The target, a CheW-like domain-containing protein from Paenibacillaceae: MTAPQQIQQLVTFRIETEEFGLPIADVYEIIFVPAITPISQAPKSIVGVINLRGEVIPVVDLRIQFLKEPVKSKKQRIMITRFQERAIGLLVDEVKEVLRIDENSLEPVPDTLVTAQTAYMRAICKMDHRLIVLLHLEHLIDIMEMNSIIREIDHKEENVL

The starting binder, a 124-residue nanobody: QVQLQESGGGLVQAGGSLRLSCAASGRTDSIYPVGWFRQAPGKEREFVAAIFWRDGSTYDADSVKGRFAISRDNAKNTVYLQMNSLKPEDTAVYYCAALVLLLSPYSYKFEDYWGQGTQVTVSS

The two are predicted to dock like this:
């Protein structure tokens, strides 16, 4: 395993009352929520696909992924994220800020919180009065691919378009 | 530090057309997407269409696809919503909105800026 990459800036966002973050390098765009084309037989957390500049991008509702009630928020946004050449849209309740962080602000996820369902948690950032859960985008995508989500979407994207 | 001013609303007969304008002023170099939303009486506010400020690409809601078109004039810092083939169900208050990235002492904050809204009424 390689050493953890150095993280200097996070895009922070909210799901319900909890704050999460991704490295700014993983976030390409933040968009208003457009029409989403549903995909039959997709897991509940996959709300569908969007077409952005001709690219078909799957959208994951993080409320549903985190086993929360799927409530619409007036500040809902999709964060377009990319890992390697794969793009995924993350539907969140609110995108809050780009926050510069100190390397010493990051703490490992406590062993008692590490499960198969939390494998996408990379670290915990404690700053002042805030606790921000840093997500591991690659692991989030890997979990969805292991559930055949990404393979199903890639196949249907070719047929639908 | 961004101000949005809508104009162009009004009363129009079904089948007619109307063009809304959203003029942006202030620190417009920090605007990310600009979009239009609408809210009919007793209903939730809904997305209509948006345009990326920098490259002009657009996206819209299914309910207006083919009838509404969003565009921009960078020289005037203005975004337009062309509404054609209007129906009574398009009756709503239309709001211009922008997602703006603002510098603060310790971070860059995402802020939603909204215009005051402009009424569009489509008579049958």
């Amino acid at each position: 395993m390689t050493a953890p990459q150095q993280i200097q800036q996070l895009v922070t966002f909210r799901i319900e009352t909890e704050e999460f973050g991704l490295p700014i390098a993983d976030v390409y765009e933040i968009i208003f929520v457009p029409a989403i084309t549903p995909i039959s037989q997709a897991p509940k957390s996959i709300v569908g696909v969007i077409n952005l500049r001709g690219e078909v991008i799957p959208v994951v509702d993080l409320r549903i992924q985190f086993l929360k009630e799927p409530v619409k928020s007036k500040k809902q946004r999709i964060m377009i994220t990319r890992f390697q050449e794969r793009a995924i849209g993350l539907l969140v309740d609110e995108v809050k800020e780009v926050l510069r962080i100190d390397e010493n602000s990051l703490e490992p996820v406590p062993d008692t919180l590490v499960t198969a369902q939390t494998a996408y948690m990379r670290a915990i950032c404690k700053m002042d009065h805030r606790l921000i859960v840093l997500l591991h985008l690659e692991h989030l995508i890997d979990i969805m691919e292991m559930n055949s989500i990404i393979r199903e979407i890639d196949h249907k994207e070719e047929n639908v378009l | 530090q961004v101000q949005l001013q809508e104009s162009g609303g009004g009363l129009v007969q079904a089948g007619g057309s109307l063009r809304l304008s959203c003029a942006a002023s202030g620190r417009t170099d920090s605007i990310y997407p600009v979009g239009w939303f609408r809210q009919a009486p007793g209903k939730e506010r809904e997305f209509v269409a948006a345009i990326f400020w920098r490259d002009g690409s657009t996206y819209d809601a299914d309910s207006v696809k083919g009838r509404f078109a969003i565009s921009r004039d960078n020289a005037k810092n203005t975004v337009y919503l062309q509404m054609n083939s209007l129906k009574p169900e398009d009756t709503a208050v239309y709001y211009c909105a922008a997602l703006v990235l603002l510098l603060s002492p310790y971070s860059y904050k995402f802020e939603d800026y909204w215009g005051q809204g402009t009424q569009v009424t489509v008579s049958s």

Numbering runs sequentially along each chain, without an antibody scheme. The site centres on target stretches E29–P34 and V95–R100, with L52, R53 and R77 alongside. The binder's framework meets target F32, its CDR2 reaches target I31 and R53, and its CDR3 pairs with the backbone of target K96 and V98. All structures and binding changes here are computed, not measured.

## Candidate 1: L99M

L99M in the binder is expected to raise affinity for the target. This CDR3 residue keeps its contact with target I30 and now also reaches target R77, plausibly because methionine is longer and more flexible than leucine. The swap is carried forward.

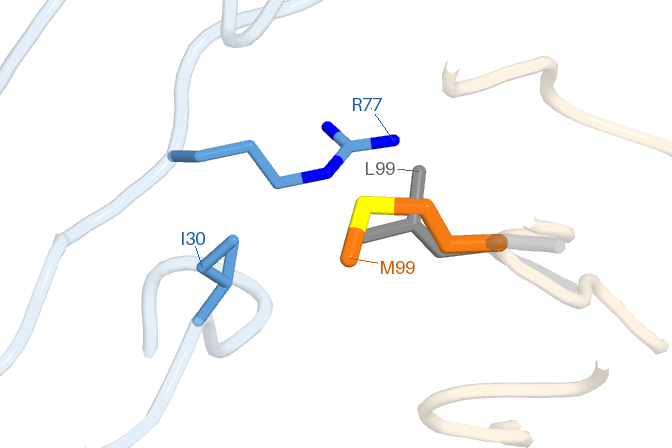
L99M beside target I30 and R77, with the old side chain gray, the new one orange and target residues blue. Here and below, any dashes link polar atoms that lie close in one sampled model; the text follows the consensus of the predictions, so the two can differ.

## Candidate 2: P33Y+K109D

In terms of binding, P33Y+K109D is predicted to make the binder far inferior to the running best. CDR1's P33 rests against target F32, and CDR3's K109 forms a salt bridge with target E97. The variant cannot be placed reliably; tyrosine's bulk or repulsion between acids could be responsible.

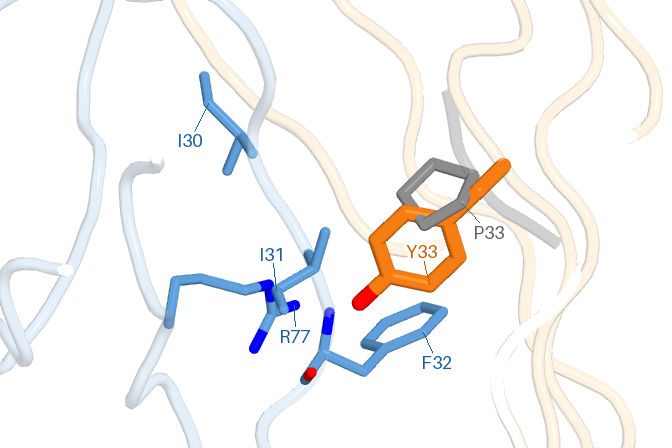
P33Y, overlaid on the earlier pose, near target I30, I31, F32 and R77.

## Candidate 3: G35A

Introduced into the running best, G35A produces a loss in modelled binding. In CDR1, alanine presses on target F32, which glycine only grazes. Binder A97 also gains contact with that ring, but binder A50 and Y59 stop packing against it, suggesting that the added methyl disturbs its seating.

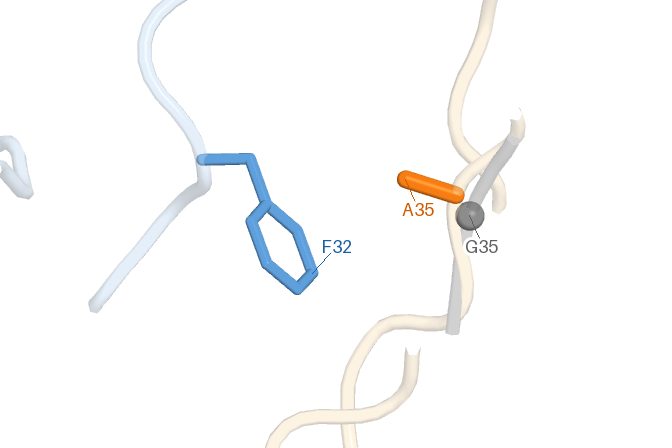
G35A beside target F32.

## Candidate 4: F52S+Y106F

There is reason to expect that F52S+Y106F makes binding stronger. CDR2 position 52 gives up packing against target E29 and I31, and now just brushes E29. CDR3 position 106 keeps a light touch on target L99 but loses one on R100, while binder Y59 leaves target P34. These losses do not explain the gain, and neither swap can be credited alone. Both are carried forward.

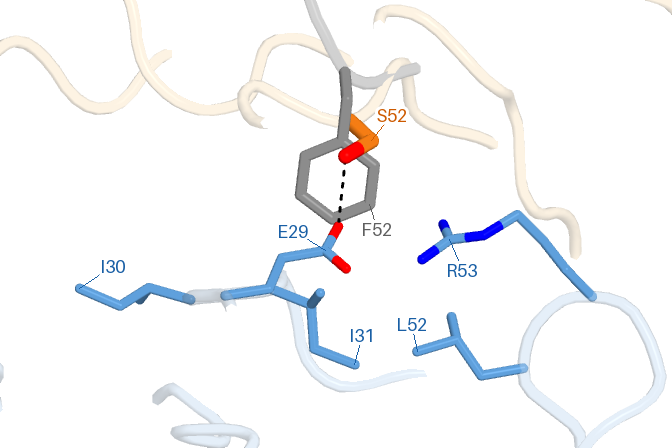
F52S near target E29, I31, L52 and R53.

## Candidate 5: L101F

The L101F variant is predicted to bind much less avidly than the running best. The CDR3 leucine only skims target V98, and phenylalanine finds no lasting contact. So small a contact change leaves the large drop unexplained.

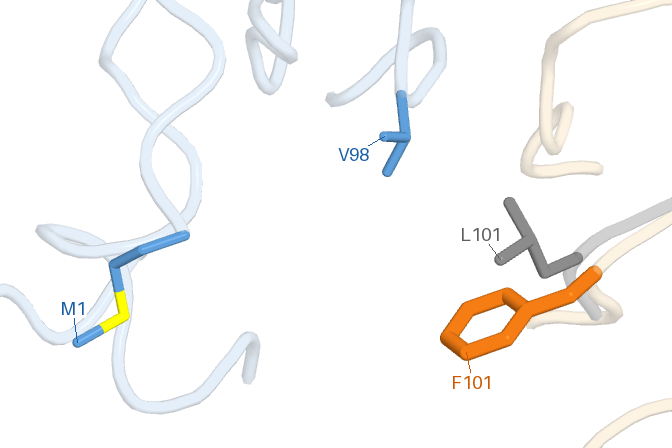
L101F with target M1 and V98.

## Candidate 6: W53V

W53V in the binder is expected to leave affinity intact. Neither side chain at this CDR2 position consistently meets the target, which may explain the tolerance. Binder P33 picks up target I31 without evident benefit, and the swap is not kept.

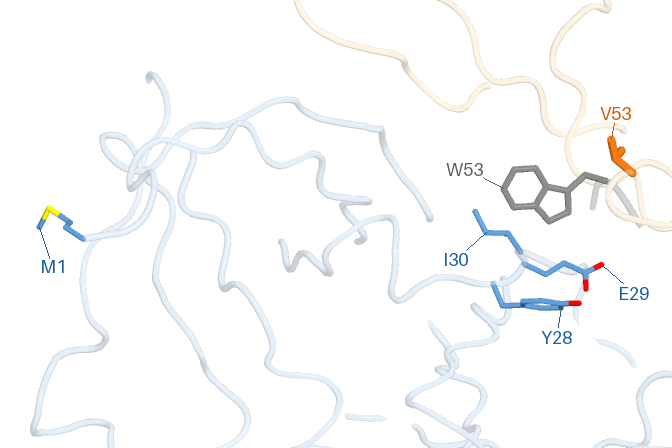
W53V with target Y28, E29 and I30.

## Candidate 7: S107K+F110I

S107K+F110I makes predicted binding far inferior to that of the running best. In CDR3, S107 hydrogen-bonds to target E97, while F110 lies against target I30 and V95–V98 and pairs with the K96 backbone. No dependable placement emerges for the variant, and either swap could be disrupting this pairing.

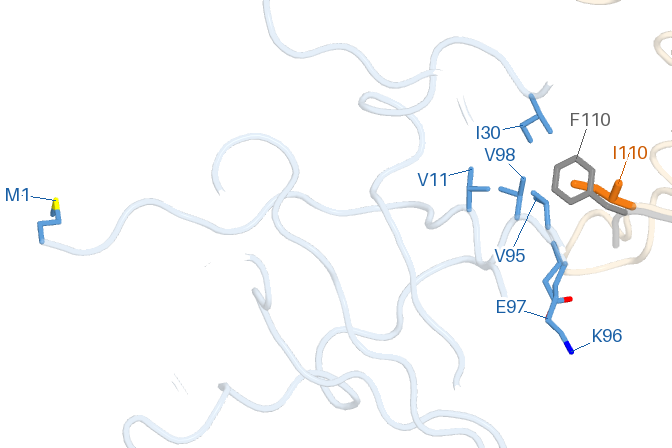
F110I among target I30 and V95–V98.

## Candidate 8: A97F

Introduced into the running best, A97F produces a large loss in computed binding. Alanine, at the base of CDR3, already touches target F32. Phenylalanine adds target R77, and binder K109 gains a salt bridge to target E97, but binder F47 loses target V33. The ring may be too bulky here despite the added contacts.

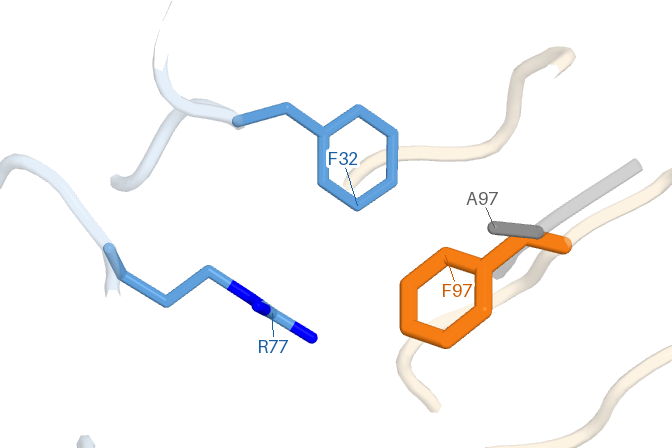
A97F beside target F32 and R77.

## Candidate 9: R54W+S57E

There is reason to expect that R54W+S57E makes binding much weaker. In CDR2, position 54 trades its hydrogen bond and packing with target Y28 for contact with target E29. Position 57 turns its hydrogen bond with target R53 into a salt bridge. The new charge pair does not secure a gain, and the loss cannot be assigned to either swap.

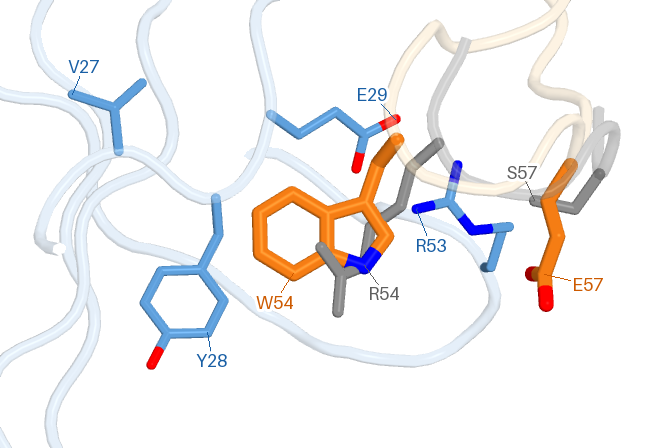
R54W+S57E with target Y28, E29 and R53.

## Candidate 10: S52F+M99D

The S52F+M99D variant is predicted to bind far less avidly than the running best. Its position on the target is uncertain. Binder F52 is compatible with earlier poses, so suspicion falls on M99D, which puts a charge where methionine meets target I30 and R77, although that swap is not tested alone.

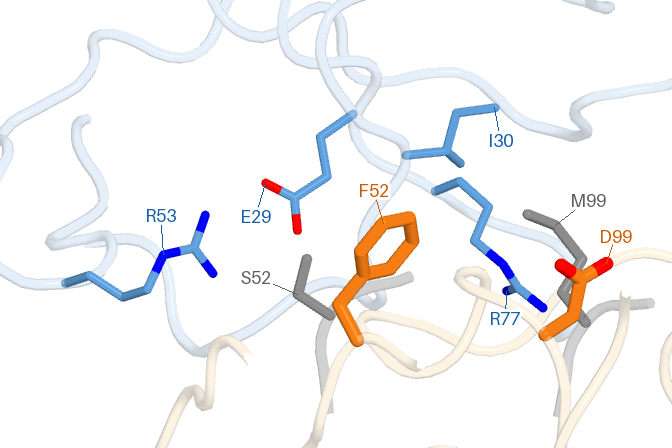
S52F+M99D, overlaid on the earlier pose, with target E29, I30, R53 and R77.

## Candidate 11: S107G+F110D

S107G+F110D in the binder is expected to lower affinity sharply. The swaps remove the hydroxyl that bonds to target E97 and the ring that covers target I30 and V95–V98, and no trustworthy complex results. A looser CDR3 and a charge facing hydrophobic residues are both plausible costs.

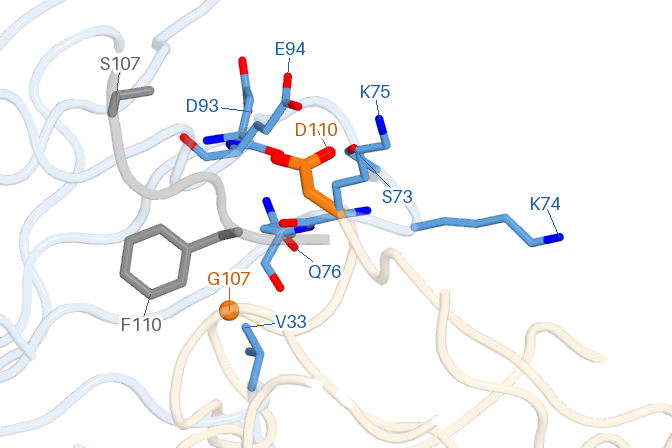
S107G+F110D, overlaid on the earlier pose, with target V33, S73–Q76, D93 and E94.

## Candidate 12: F110W

In modelled binding, F110W makes the binder inferior to the running best. Tryptophan retains phenylalanine's contacts, including the backbone bond to target K96, and adds target V11. The larger ring touches more but presumably fits less comfortably.

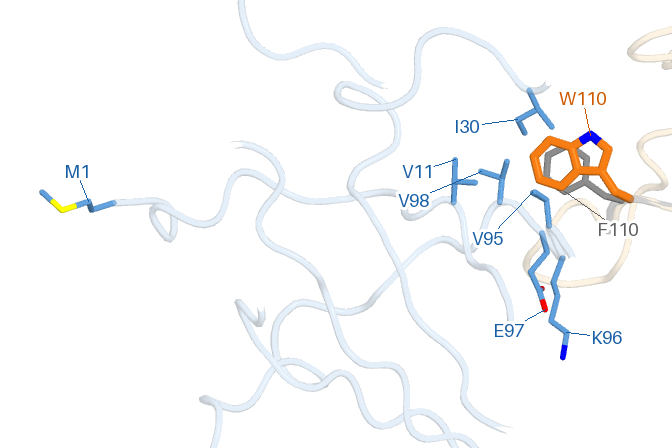
F110W among target V11, I30 and V95–V98.

## Candidate 13: S57L

Introduced into the running best, S57L produces no net change in predicted binding. Leucine still leans on target R53 but cannot make serine's hydrogen bond. That bond may be worth little, or the extra nonpolar surface may offset its loss. The binder keeps S57.

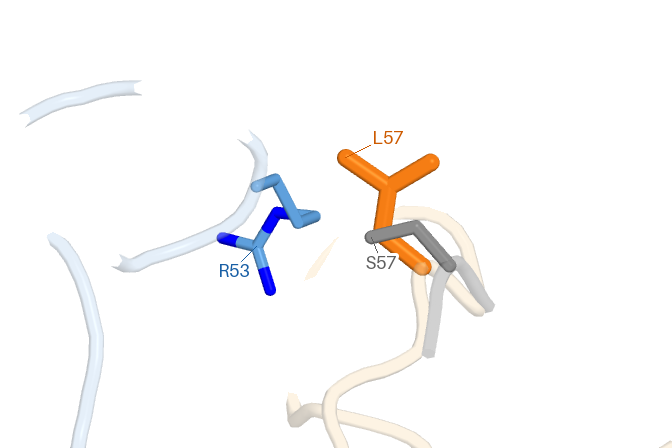
S57L beside target R53.

## Candidate 14: Y59W

There is reason to expect that Y59W makes binding far weaker. This CDR2 residue still contacts target I31 and L52 but loses its hydrogen bond to the target F32 backbone. Binder F47 and A50 also part from target V33 and F32, respectively. Tyrosine's hydroxyl and size both seem to suit this spot.

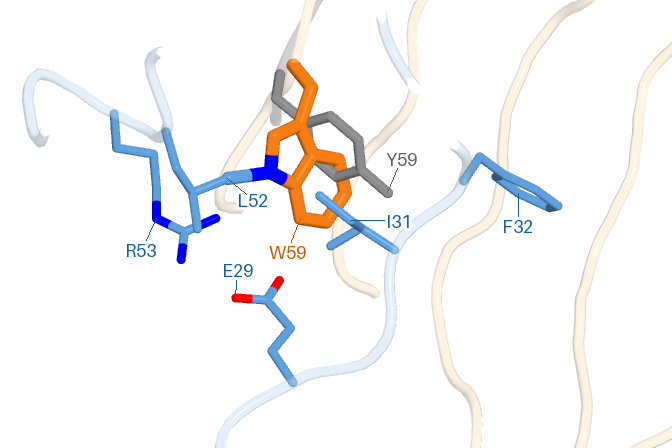
Y59W near target I31, F32 and L52.

## Candidate 15: L101P

The L101P variant is predicted to bind less avidly than the running best. The faint contact with target V98 disappears, although binder P33 gains target I31 and binder F106 gains a backbone bond with target R100. Since phenylalanine also fares poorly here, leucine may help shape CDR3.

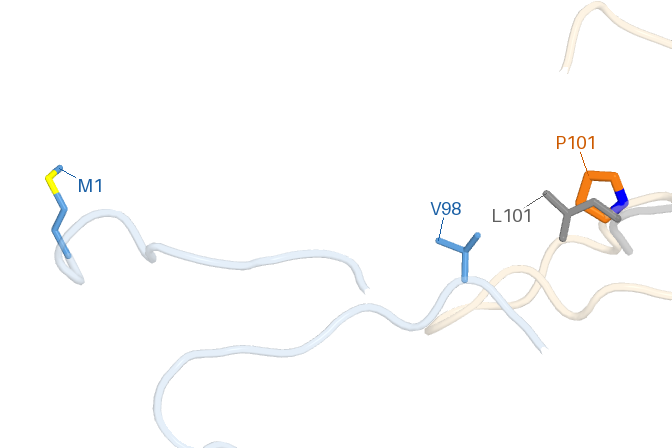
L101P with target M1 and V98.

## Candidate 16: F110Y

F110Y in the binder is expected to lower affinity greatly. Tyrosine keeps the same target partners, while binder A50 loses target F32. The contacts hardly account for the size of the drop; burying a hydroxyl near target I30 and V95 may be costly.

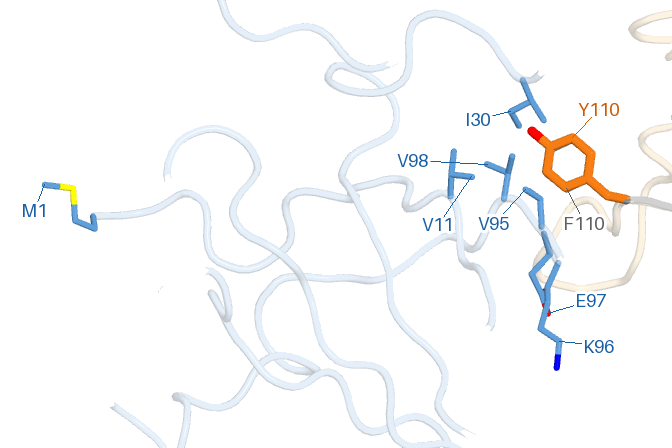
F110Y among target V11, I30 and V95–V98.

## Candidate 17: R54L

For predicted binding, R54L leaves the binder on par with the running best. Arginine's hydrogen bond and packing with target Y28 dwindle to a glancing touch, suggesting that they contribute little overall. The swap is not kept.

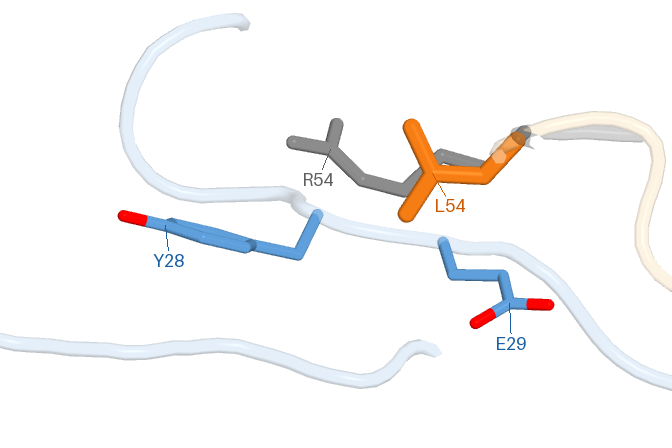
R54L beside target Y28 and E29.

## Candidate 18: P33Q

Introduced into the running best, P33Q produces a large gain in computed binding. In place of proline's packing against target F32, glutamine hydrogen-bonds to target E29 and the I30 backbone. Binder M99 extends to target I31 and F32, and the binder T58 backbone bonds to target R53. The amide probably satisfies polar groups along the target strand that proline cannot. The swap is carried forward.

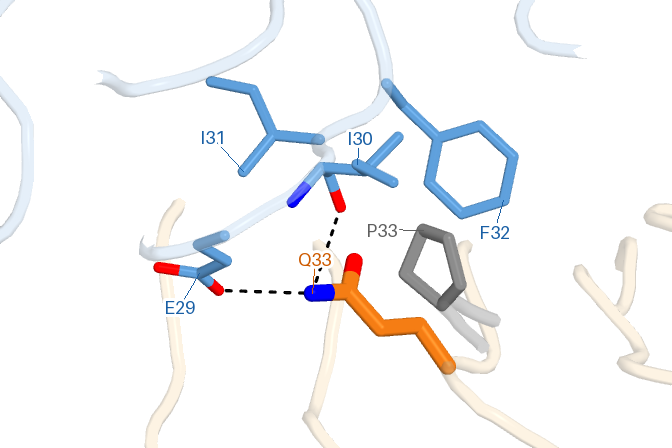
P33Q beside target E29, I30, I31 and F32.

## The best design

The overall best carries P33Q+F52S+L99M+Y106F. Its interface is modelled with confidence, and it is predicted to bind far better than the start.

Its sequence: QVQLQESGGGLVQAGGSLRLSCAASGRTDSIYQVGWFRQAPGKEREFVAAISWRDGSTYDADSVKGRFAISRDNAKNTVYLQMNSLKPEDTAVYYCAAMVLLLSPFSYKFEDYWGQGTQVTVSS

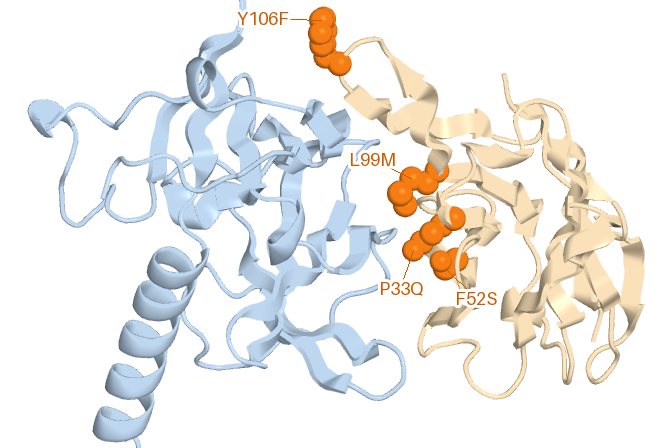
The final complex, with the target pale blue, the binder pale orange and side chains that differ from the start as orange spheres.

## What this target wants

Along target E29–F32, the predictions favor hydrogen bonds to the backbone set within close hydrophobic packing. On the binder, that means glutamine at 33, tyrosine at 59 and a flexible methionine at 99. Binder F37, F47 and A50 cradle target F32, and nearby binder positions 35 and 97 do best left small.

Along target V95–R100, the favored CDR3 pairs backbone to backbone through F106, Y108 and F110. Phenylalanine is preferred at 110 over tryptophan or tyrosine, and leucine at 101 over phenylalanine or proline. Binder S52 and F106 are supported only as a pair, while binder positions 53, 54 and 57 each tolerate the aliphatic swap tried.

The predictions argue against crowding target F32, adding bulk or polarity at binder 110, and giving up binder Y59's hydrogen bond. They also caution against treating an extra contact or salt bridge as an improvement in itself.